# A nanobody against a bacterial ArsR family transcriptional regulator

Target sequence: MMDRSQVEKISKALADETRLMIFEAISGKAEMNCGEIVELRGITPATVSHHLKILQEAGLIECHRSGQFVYSSALRNTIKEYTRALSRMARGGKSSSSRRVSMRGH

Starting nanobody, numbered sequentially along the chain: EVQLVESGGGLVQPGGSLRLSCVGSGRGLSKLNFGWYRQAPGQEPEFLARINPVSVANYADSVKGRFTISRDLAKSTVYLQMDYLKPEDTAVYYCNADNIFDGINAWGQGTQVTVSS

Folding the sequences together gives this model.
Amino acid sequence: MMDRSQVEKISKALADETRLMIFEAISGKAEMNCGEIVELRGITPATVSHHLKILQEAGLIECHRSGQFVYSSALRNTIKEYTRALSRMARGGKSSSSRRVSMRGH
Amino acid sequence: EVQLVESGGGLVQPGGSLRLSCVGSGRGLSKLNFGWYRQAPGQEPEFLARINPVSVANYADSVKGRFTISRDLAKSTVYLQMDYLKPEDTAVYYCNADNIFDGINAWGQGTQVTVSS
């Protein structure tokens, strides 16, 4: 179960417009290399590397090196656990006796 | 700097269970990805499971549902719980820790798991 410290780490990683756009772009493909990300926003490779490090250390993406390039892919389980944790916090934790929830999710 | 020591391997009958431990030491352990791999003689290493810095796990299809990775941050230890073991699970099991952006890629020495009647 994801705790508050882990939720905070992920929230901080997502609290940047450029990093959100990078995460969204990576999530829309099976895998992206750093050159594709540079072209997406016209930002420098150093700036891309900085954002990827933050996303990886928050567990939102995984990265590997193949040849001279770093490739990134989204770790969808992290976002799934994060949204579940936020929902639990918004409901005040466990409450089995008063719950009447319209179930429509995404 | 980052050092990993595996333990918990041994001989077990088919259908049995084992829990492997990987104790880490060094700086920056909380920022590393940890994983378990195995290698049987004459085979290429096989990825099994990985746990990221926020303790979210992912698994190879071959072990999903039977193996569980977890961590205890206070003990700097990562575990692999292995259930319903089969003879084909026989291998040396390795723990790995990495952070590609800090140039860290550490491996333990391995622990033998043997599943036999």
């Amino acid at each position: 179960m994801m705790d508050r410290s882990q939720v905070e780490k992920i929230s901080k990683a997502l609290a940047d417009e450029t990093r959100l756009m990078i995460f969204e772009a990576i999530s829309g493909k099976a895998e992206m290399n750093c050159g594709e990300i540079v072209e997406l926003r016209g930002i420098t490779p150093a700036t891309v590397s900085h954002h990827l490090k933050i996303l990886q250390e928050a567990g939102l993406i995984e990265c590997h090196r193949s040849g001279q390039f770093v490739y990134s892919s989204a770790l969808r389980n992290t976002i799934k656990e994060y949204t579940r944790a936020l929902s639990r916090m918004a409901r005040g934790g466990k409450s089995s006796s008063s719950r009447r929830v319209s179930m429509r999710g995404h | 700097e980052v050092q990993l020591v595996e333990s918990g391997g041994g001989l077990v009958q088919p259908g049995g269970s084992l829990r492997l431990s990987c104790v880490g030491s060094g700086r920056g352990l909380s920022k590393l990805n940890f994983g378990w791999y195995r290698q049987a003689p004459g085979q290429e290493p096989e990825f099994l499971a990985r746990i990221n810095p926020v303790s979210v796990a992912n698994y190879a299809d071959s072990v999903k549902g039977r193996f569980t990775i977890s961590r205890d941050l206070a003990k700097s230890t990562v575990y692999l719980q292995m259930d319903y073991l089969k003879p084909e699970d026989t291998a040396v099991y390795y723990c790995n820790a990495d952070n590609i952006f800090d140039g860290i890629n550490a491996w333990g020495q391995g622990t033998q798991v043997t599943v036999s009647s």

All structures and binding outcomes described here were computed rather than measured.

## The CDR3 and CDR2 contact patches

The first candidate combined Ser55Leu in CDR2 with Ile100Val and Phe101Trp in CDR3. Ser55 had hydrogen-bonded to target Gln6, Ile100 had rested on target His64, Arg65 and Val70, and Phe101 had lain against target Leu52, Lys53, Gln56 and Cys63. The combination was predicted to be beneficial and became the parent, the best design so far and the basis for further changes.

Leu55 leaned on target Gln6, and Val100 settled against target Cys63 and Val70. Trp101 spanned the target's helical Ser49, Leu52 and Lys53 and its strand residues Cys63 and Val70. The larger ring may have filled the space between helix and strands better, although no change was tested separately.

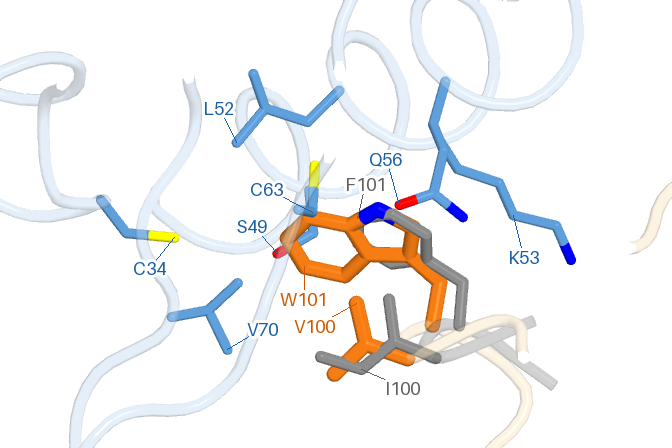
Phe101Trp and Ile100Val near target Leu52, Lys53, Cys63 and Val70, with old side chains in gray, new ones in orange and target residues in blue. Only one of the repeated predictions is pictured each time, with dashes for its possible hydrogen bonds; the discussion ignores those that don't recur across predictions.

Next came Arg50Ile, Val100Ala and Asp102Glu. In the parent, Arg50 grazed target Glu62, Val100 touched target Cys63 and Val70, and Asp102 formed a salt bridge with target Lys53 while lying near the like-charged Glu57. The prediction was deleterious, so the parent stayed.

Ile50 and Glu102 kept their predecessors' contacts. Ala100 met target Cys63, His64 and, through a backbone hydrogen bond, Arg65, but left Val70. Binder Asn58 gained target Asn77, while binder Leu55 lost target Gln6 and binder Asn99 lost its hydrogen bond to target Glu57. Poorer nonpolar coverage by alanine was one possible cause.

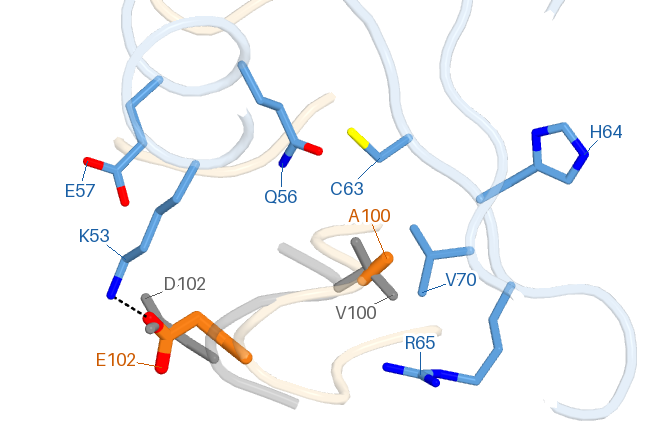
Val100Ala and Asp102Glu near target Lys53, Glu57, Cys63 and Val70.

Pro53Gly, Val54Ala and Leu55Phe altered consecutive CDR2 residues. Pro53 had rested on target Glu57, Val54 had nestled among target Gln6, Lys9, Ile10 and Ala58, and Leu55 had touched target Gln6. Together they were predicted to be strongly deleterious. No reliable complex emerged, leaving no new contacts to inspect. Glycine may have loosened the loop while alanine removed nonpolar surface, but phenylalanine could also have contributed.

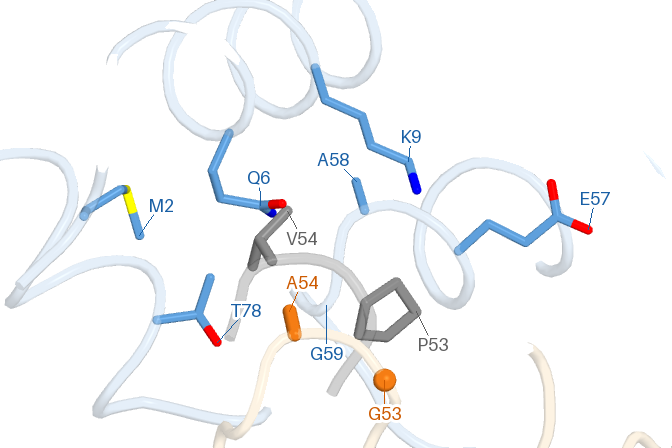
Val54Ala and Pro53Gly near target Gln6, Lys9, Glu57 and Ala58.

Trp101Ser replaced the ring that lay against target Ser49, Leu52, Lys53, Cys63 and Val70. This single change was strongly deleterious in the prediction, and the nanobody could not be placed with confidence. A small polar side chain presumably left uncovered the surface that tryptophan had buried.

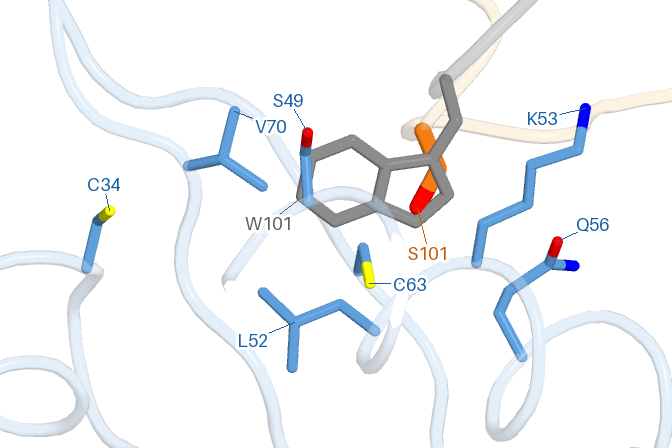
Trp101Ser beside target Ser49, Leu52, Lys53, Cys63 and Val70.

## CDR2 and the target helices

Binder Val56 sat against the target's helical Asn77, Thr78 and Glu81, and the next candidate carried Val56Arg. The predicted effect was strongly deleterious, with no dependable binding geometry. Although arginine might in principle pair with target Glu81, its long, charged side chain probably suited this close contact poorly.

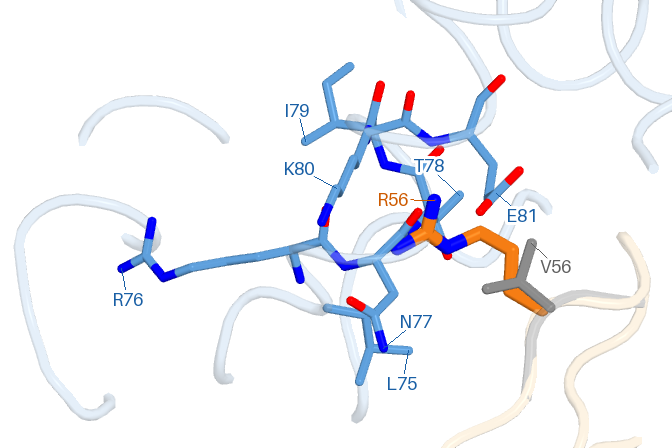
Val56Arg laid onto the parent's pose, near target Asn77, Thr78 and Glu81.

Val56Ile was then paired with Trp101Met, altering both the binder's contact with target Asn77, Thr78 and Glu81 and its ring near target Leu52 and Cys63. The pair was predicted to be strongly deleterious, and the docking became uncertain. Isoleucine adds only one carbon, whereas methionine gives up a broad, rigid ring, making the latter the likelier cause, though this candidate could not separate them.

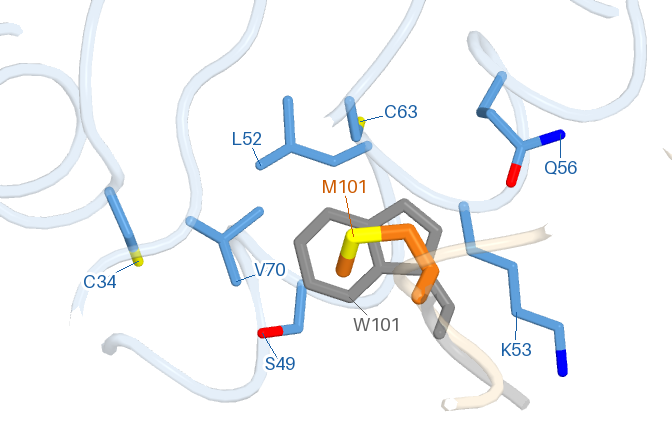
Trp101Met beside target Leu52, Lys53, Cys63 and Val70.

Val56His put an imidazole ring where valine had met target Asn77, Thr78 and Glu81. A strongly deleterious effect was predicted, again without a trustworthy complex. The site appeared to prefer a branched aliphatic side chain to a flat, polar one.

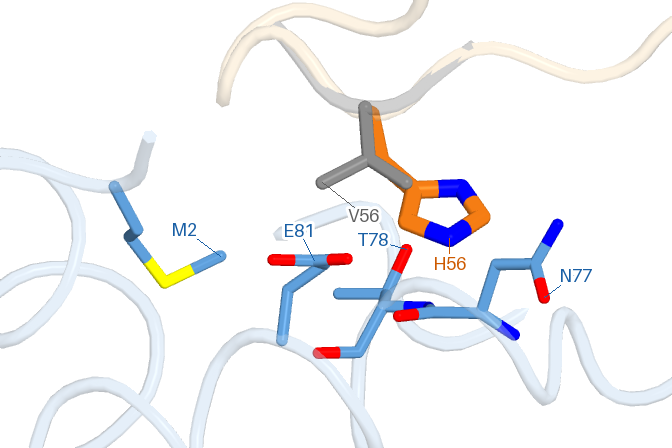
Val56His laid onto the parent's pose, near target Met2, Asn77, Thr78 and Glu81.

Another candidate joined Asn33Arg in CDR1 to Val54Leu and Leu55Lys. Asn33 had only brushed target Gln56, Val54 had fitted among target Gln6, Lys9, Ile10 and Ala58, and Leu55 had touched target Gln6. This set was predicted to be strongly deleterious and gave no convincing placement. Longer side chains at binder positions 33 and 54 may have crowded the interface, and Lys55 may have been repelled by target Lys9, but the causes remained entangled.

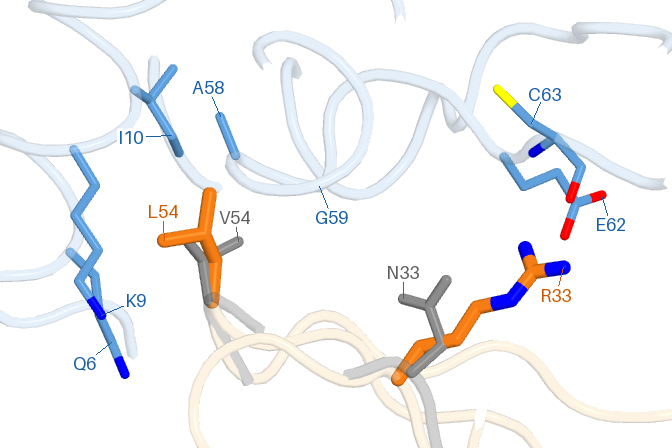
Val54Leu and Asn33Arg laid onto the parent's pose, near target Gln6, Ile10, Ala58 and Glu62.

## Around target Glu62 and Leu75

Arg50Leu changed the CDR2 residue that made only glancing contact with target Glu62. It was predicted to be strongly beneficial, and this candidate became the parent.

Leu50 lightly touched target Leu75, while binder Leu55 lost its contact with target Gln6. These small shifts did not explain so large an effect. Removing a bulky charge that lacked a firm partner may have helped. Isoleucine had removed the same charge earlier, but its accompanying changes could have masked a benefit.

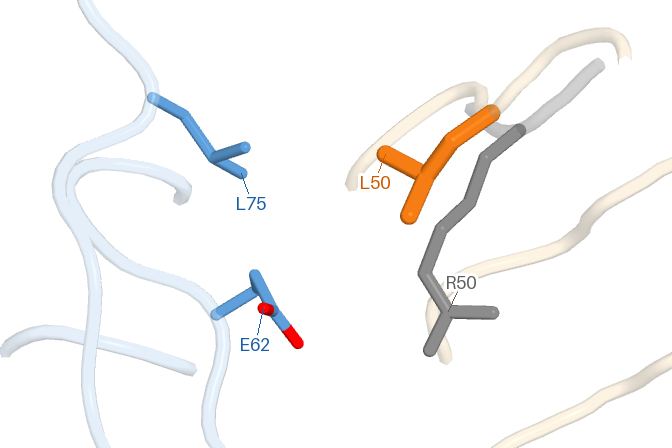
Arg50Leu beside target Glu62 and Leu75.

Asn33Ser and Asp98Asn followed. Binder Asn33 had skimmed target Gln56 and Glu62, and Asp98 in CDR3 had scarcely reached target Cys63. The pair proved beneficial in the prediction, and both changes were carried forward.

Ser33 and Asn98 each hydrogen-bonded to target Glu62, and Asn98 also bonded to the backbone of target Cys63. Binder Leu50 now pressed against target Glu62 and Leu75, and binder Asn52 reached Leu75 too, although binder Asn99 lost its bond to target Gln56. Exchanging aspartate for an amide plausibly replaced repulsion near Glu62 with a hydrogen-bond donor, but the benefit could not be divided between the changes.

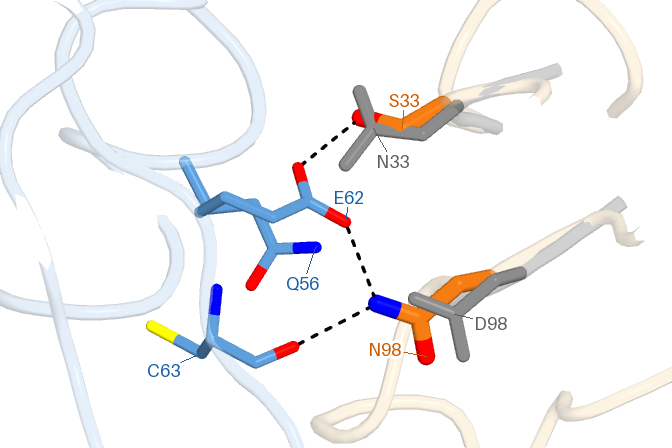
Asp98Asn and Asn33Ser near target Gln56, Glu62 and Cys63.

Ala57Thr enlarged a CDR2 residue that made a backbone hydrogen bond to target Asn77. The change was predicted to be deleterious and was dropped. That bond survived, but neighboring binder Asn58 lost contact with target Leu75. The branched side chain may have nudged the loop while adding no contact of its own.

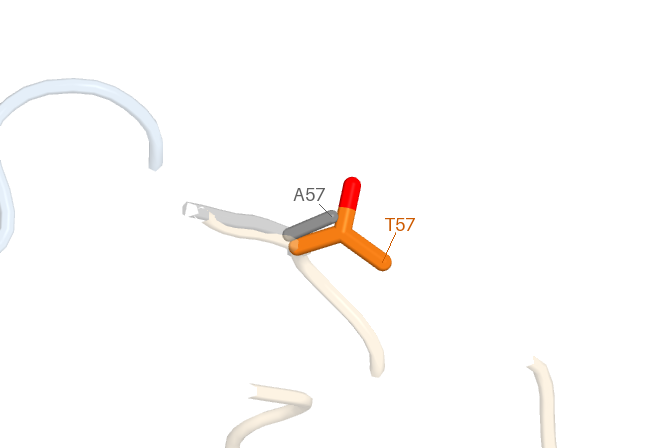
Ala57Thr, with no target residue close enough to be drawn.

## CDR1 and the flanking loops

Ser30Asp altered a CDR1 residue with no consistent target contact. Its predicted effect was neutral, and the parent was retained. Asp30 only just reached target Lys9, probably too loosely for the opposite charges to matter.

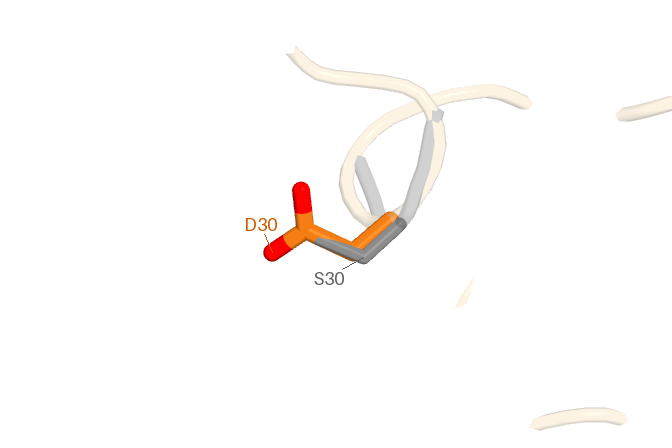
Ser30Asp, with no target residue near enough to appear.

Trp101Met was next tested alone. In this parent, the tryptophan contacted target Ser49, Leu52, Lys53, Gln56, Cys63 and Val70, and also hydrogen-bonded to Gln56. The substitution was predicted to be strongly deleterious.

Met101 kept the other contacts but lost target Gln56 and Val70. Binder Val100 gained target His64, while binder Asn98 lost its bonds to target Glu62 and Cys63. Nonpolar character alone therefore seemed insufficient: the ring probably both filled the site and held CDR3 in position. Methionine could thus have accounted for the earlier result with Val56Ile.

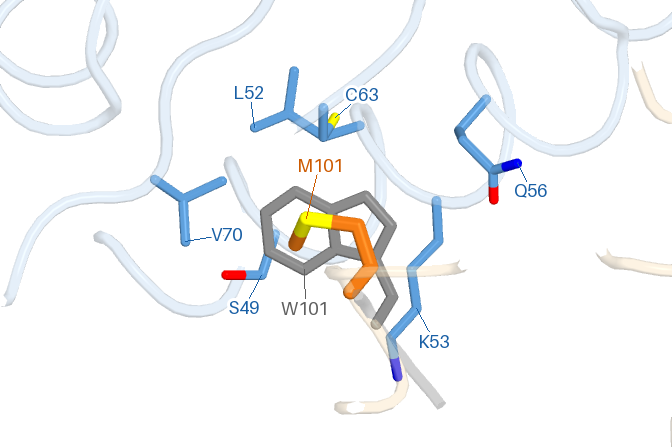
Trp101Met among target Ser49, Leu52, Lys53, Gln56, Cys63 and Val70.

Val54Ala was combined with Asp102Tyr. Val54 had made a backbone hydrogen bond to target Gln6 and lain against Gln6, Ile10 and Ala58, while Asp102 had paired with target Lys53 near Glu57. The predicted outcome was strongly deleterious.

Ala54 retained only faint contacts. Tyr102 lay along target Lys53 and hydrogen-bonded to Glu57, but the salt bridge was gone. Binder Val100 gained target His64, whereas binder Asn58 lost target Leu75 and binder Asn99 lost its bond to target Glu57. The underfilled CDR2 site, the missing charge pair or both could have been responsible.

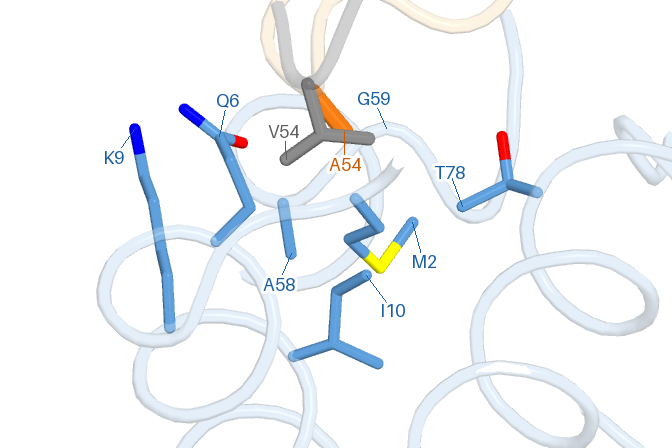
Val54Ala near target Gln6, Ile10, Ala58, Gly59 and Thr78.

Lys31Asp reversed the charge of a CDR1 residue resting on target Glu57. The reversal was predicted to be neutral and was not kept. Asp31 formed a salt bridge with target Lys9 but stayed against the negative Glu57, so attraction and repulsion may have cancelled.

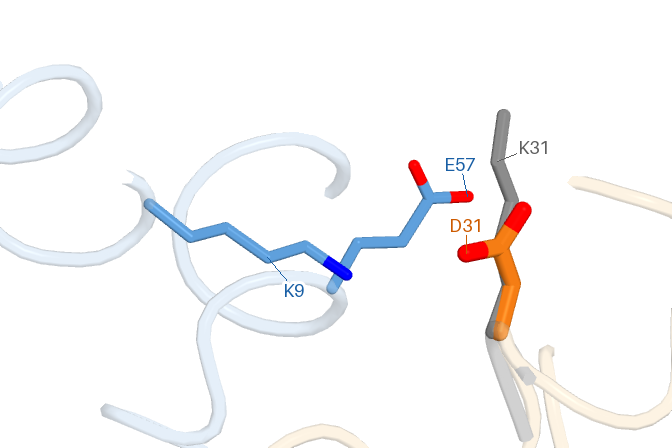
Lys31Asp beside target Lys9 and Glu57.

Val54Ser, Asn99Lys and Val100Ala were introduced together. Val54 had occupied the site at target Gln6, Ile10 and Ala58, Asn99 had hydrogen-bonded to target Glu57, and Val100 had covered target Cys63 and Val70. The candidate's changes were strongly deleterious by prediction, and no credible complex was obtained. Shrinking both valines probably sacrificed nonpolar contact, and lysine may not have fitted where asparagine had, despite its charge complementing Glu57.

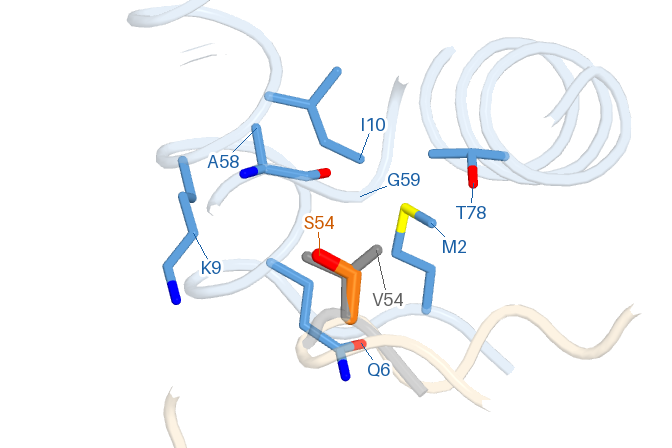
Val54Ser laid onto the parent's pose, near target Gln6, Ile10 and Ala58.

Lys31His, Val56Ile and Ala57Ser formed another candidate. Lys31 had rested on target Glu57, Val56 had touched target Asn77, Thr78 and Glu81, and Ala57 had bonded through its backbone to target Asn77. The set was predicted to be neutral, leaving the parent in place.

All those contacts persisted, and Ile56 also reached target Met2, while binder Val54 no longer pressed against target Gln6. Isoleucine and serine appeared tolerable here, though offsetting effects could not be excluded.

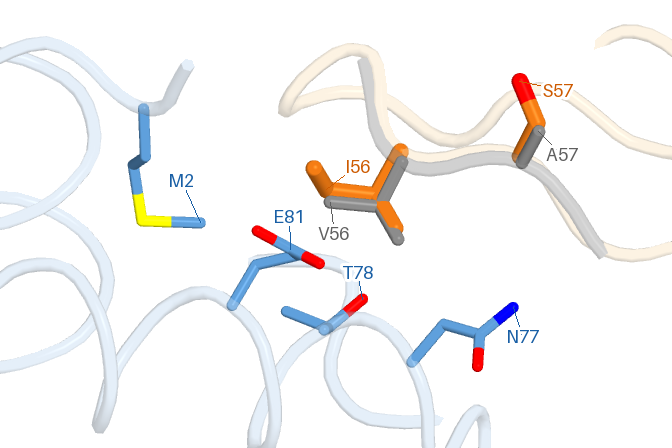
Val56Ile and Ala57Ser near target Met2, Asn77, Thr78 and Glu81.

## What the target wants from a binder

The best design carried Asn33Ser, Arg50Leu, Ser55Leu, Asp98Asn, Ile100Val and Phe101Trp. Together these were predicted to be strongly beneficial relative to the start, and the modelled interface was confident.

Final nanobody: EVQLVESGGGLVQPGGSLRLSCVGSGRGLSKLSFGWYRQAPGQEPEFLALINPVLVANYADSVKGRFTISRDLAKSTVYLQMDYLKPEDTAVYYCNANNVWDGINAWGQGTQVTVSS

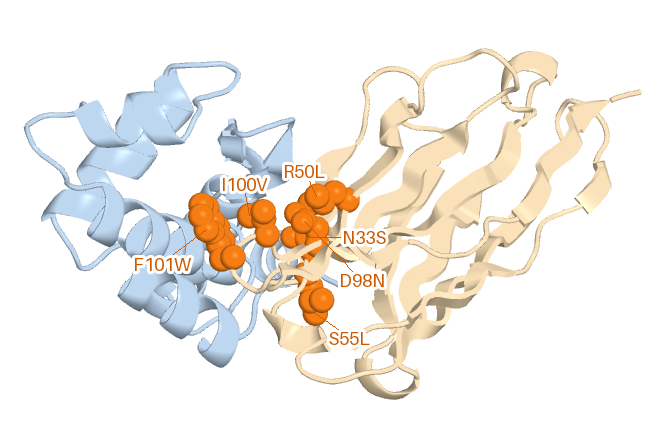
The final complex, with the target in pale blue, the binder in pale orange and side chains that differ from the start as orange spheres.

In CDR3, the predictions favored a large aromatic ring at position 101, between the target helix bearing Leu52 and the strand residues Cys63 and Val70. Beside it, the best design kept Val100, Asn99 bonded to target Glu57, and Asp102 paired with target Lys53. Around target Glu62, the predictions favored the neutral hydrogen-bond donors Ser33 and Asn98, taken together.

In CDR2, they favored leucine over arginine at position 50, near target Leu75, and valine or perhaps isoleucine at 56. Every candidate that replaced Val54, near target Ile10 and Ala58, fared much worse, though always with other changes. Pro53 and Asn52, which hydrogen-bonded to target Gly59 and Thr78, stayed in place. Binder positions 30 and 31 appeared permissive, and Leu55 ended without a steady contact.

The predictions argued against serine or methionine at binder position 101, arginine or histidine at 56, and threonine at 57.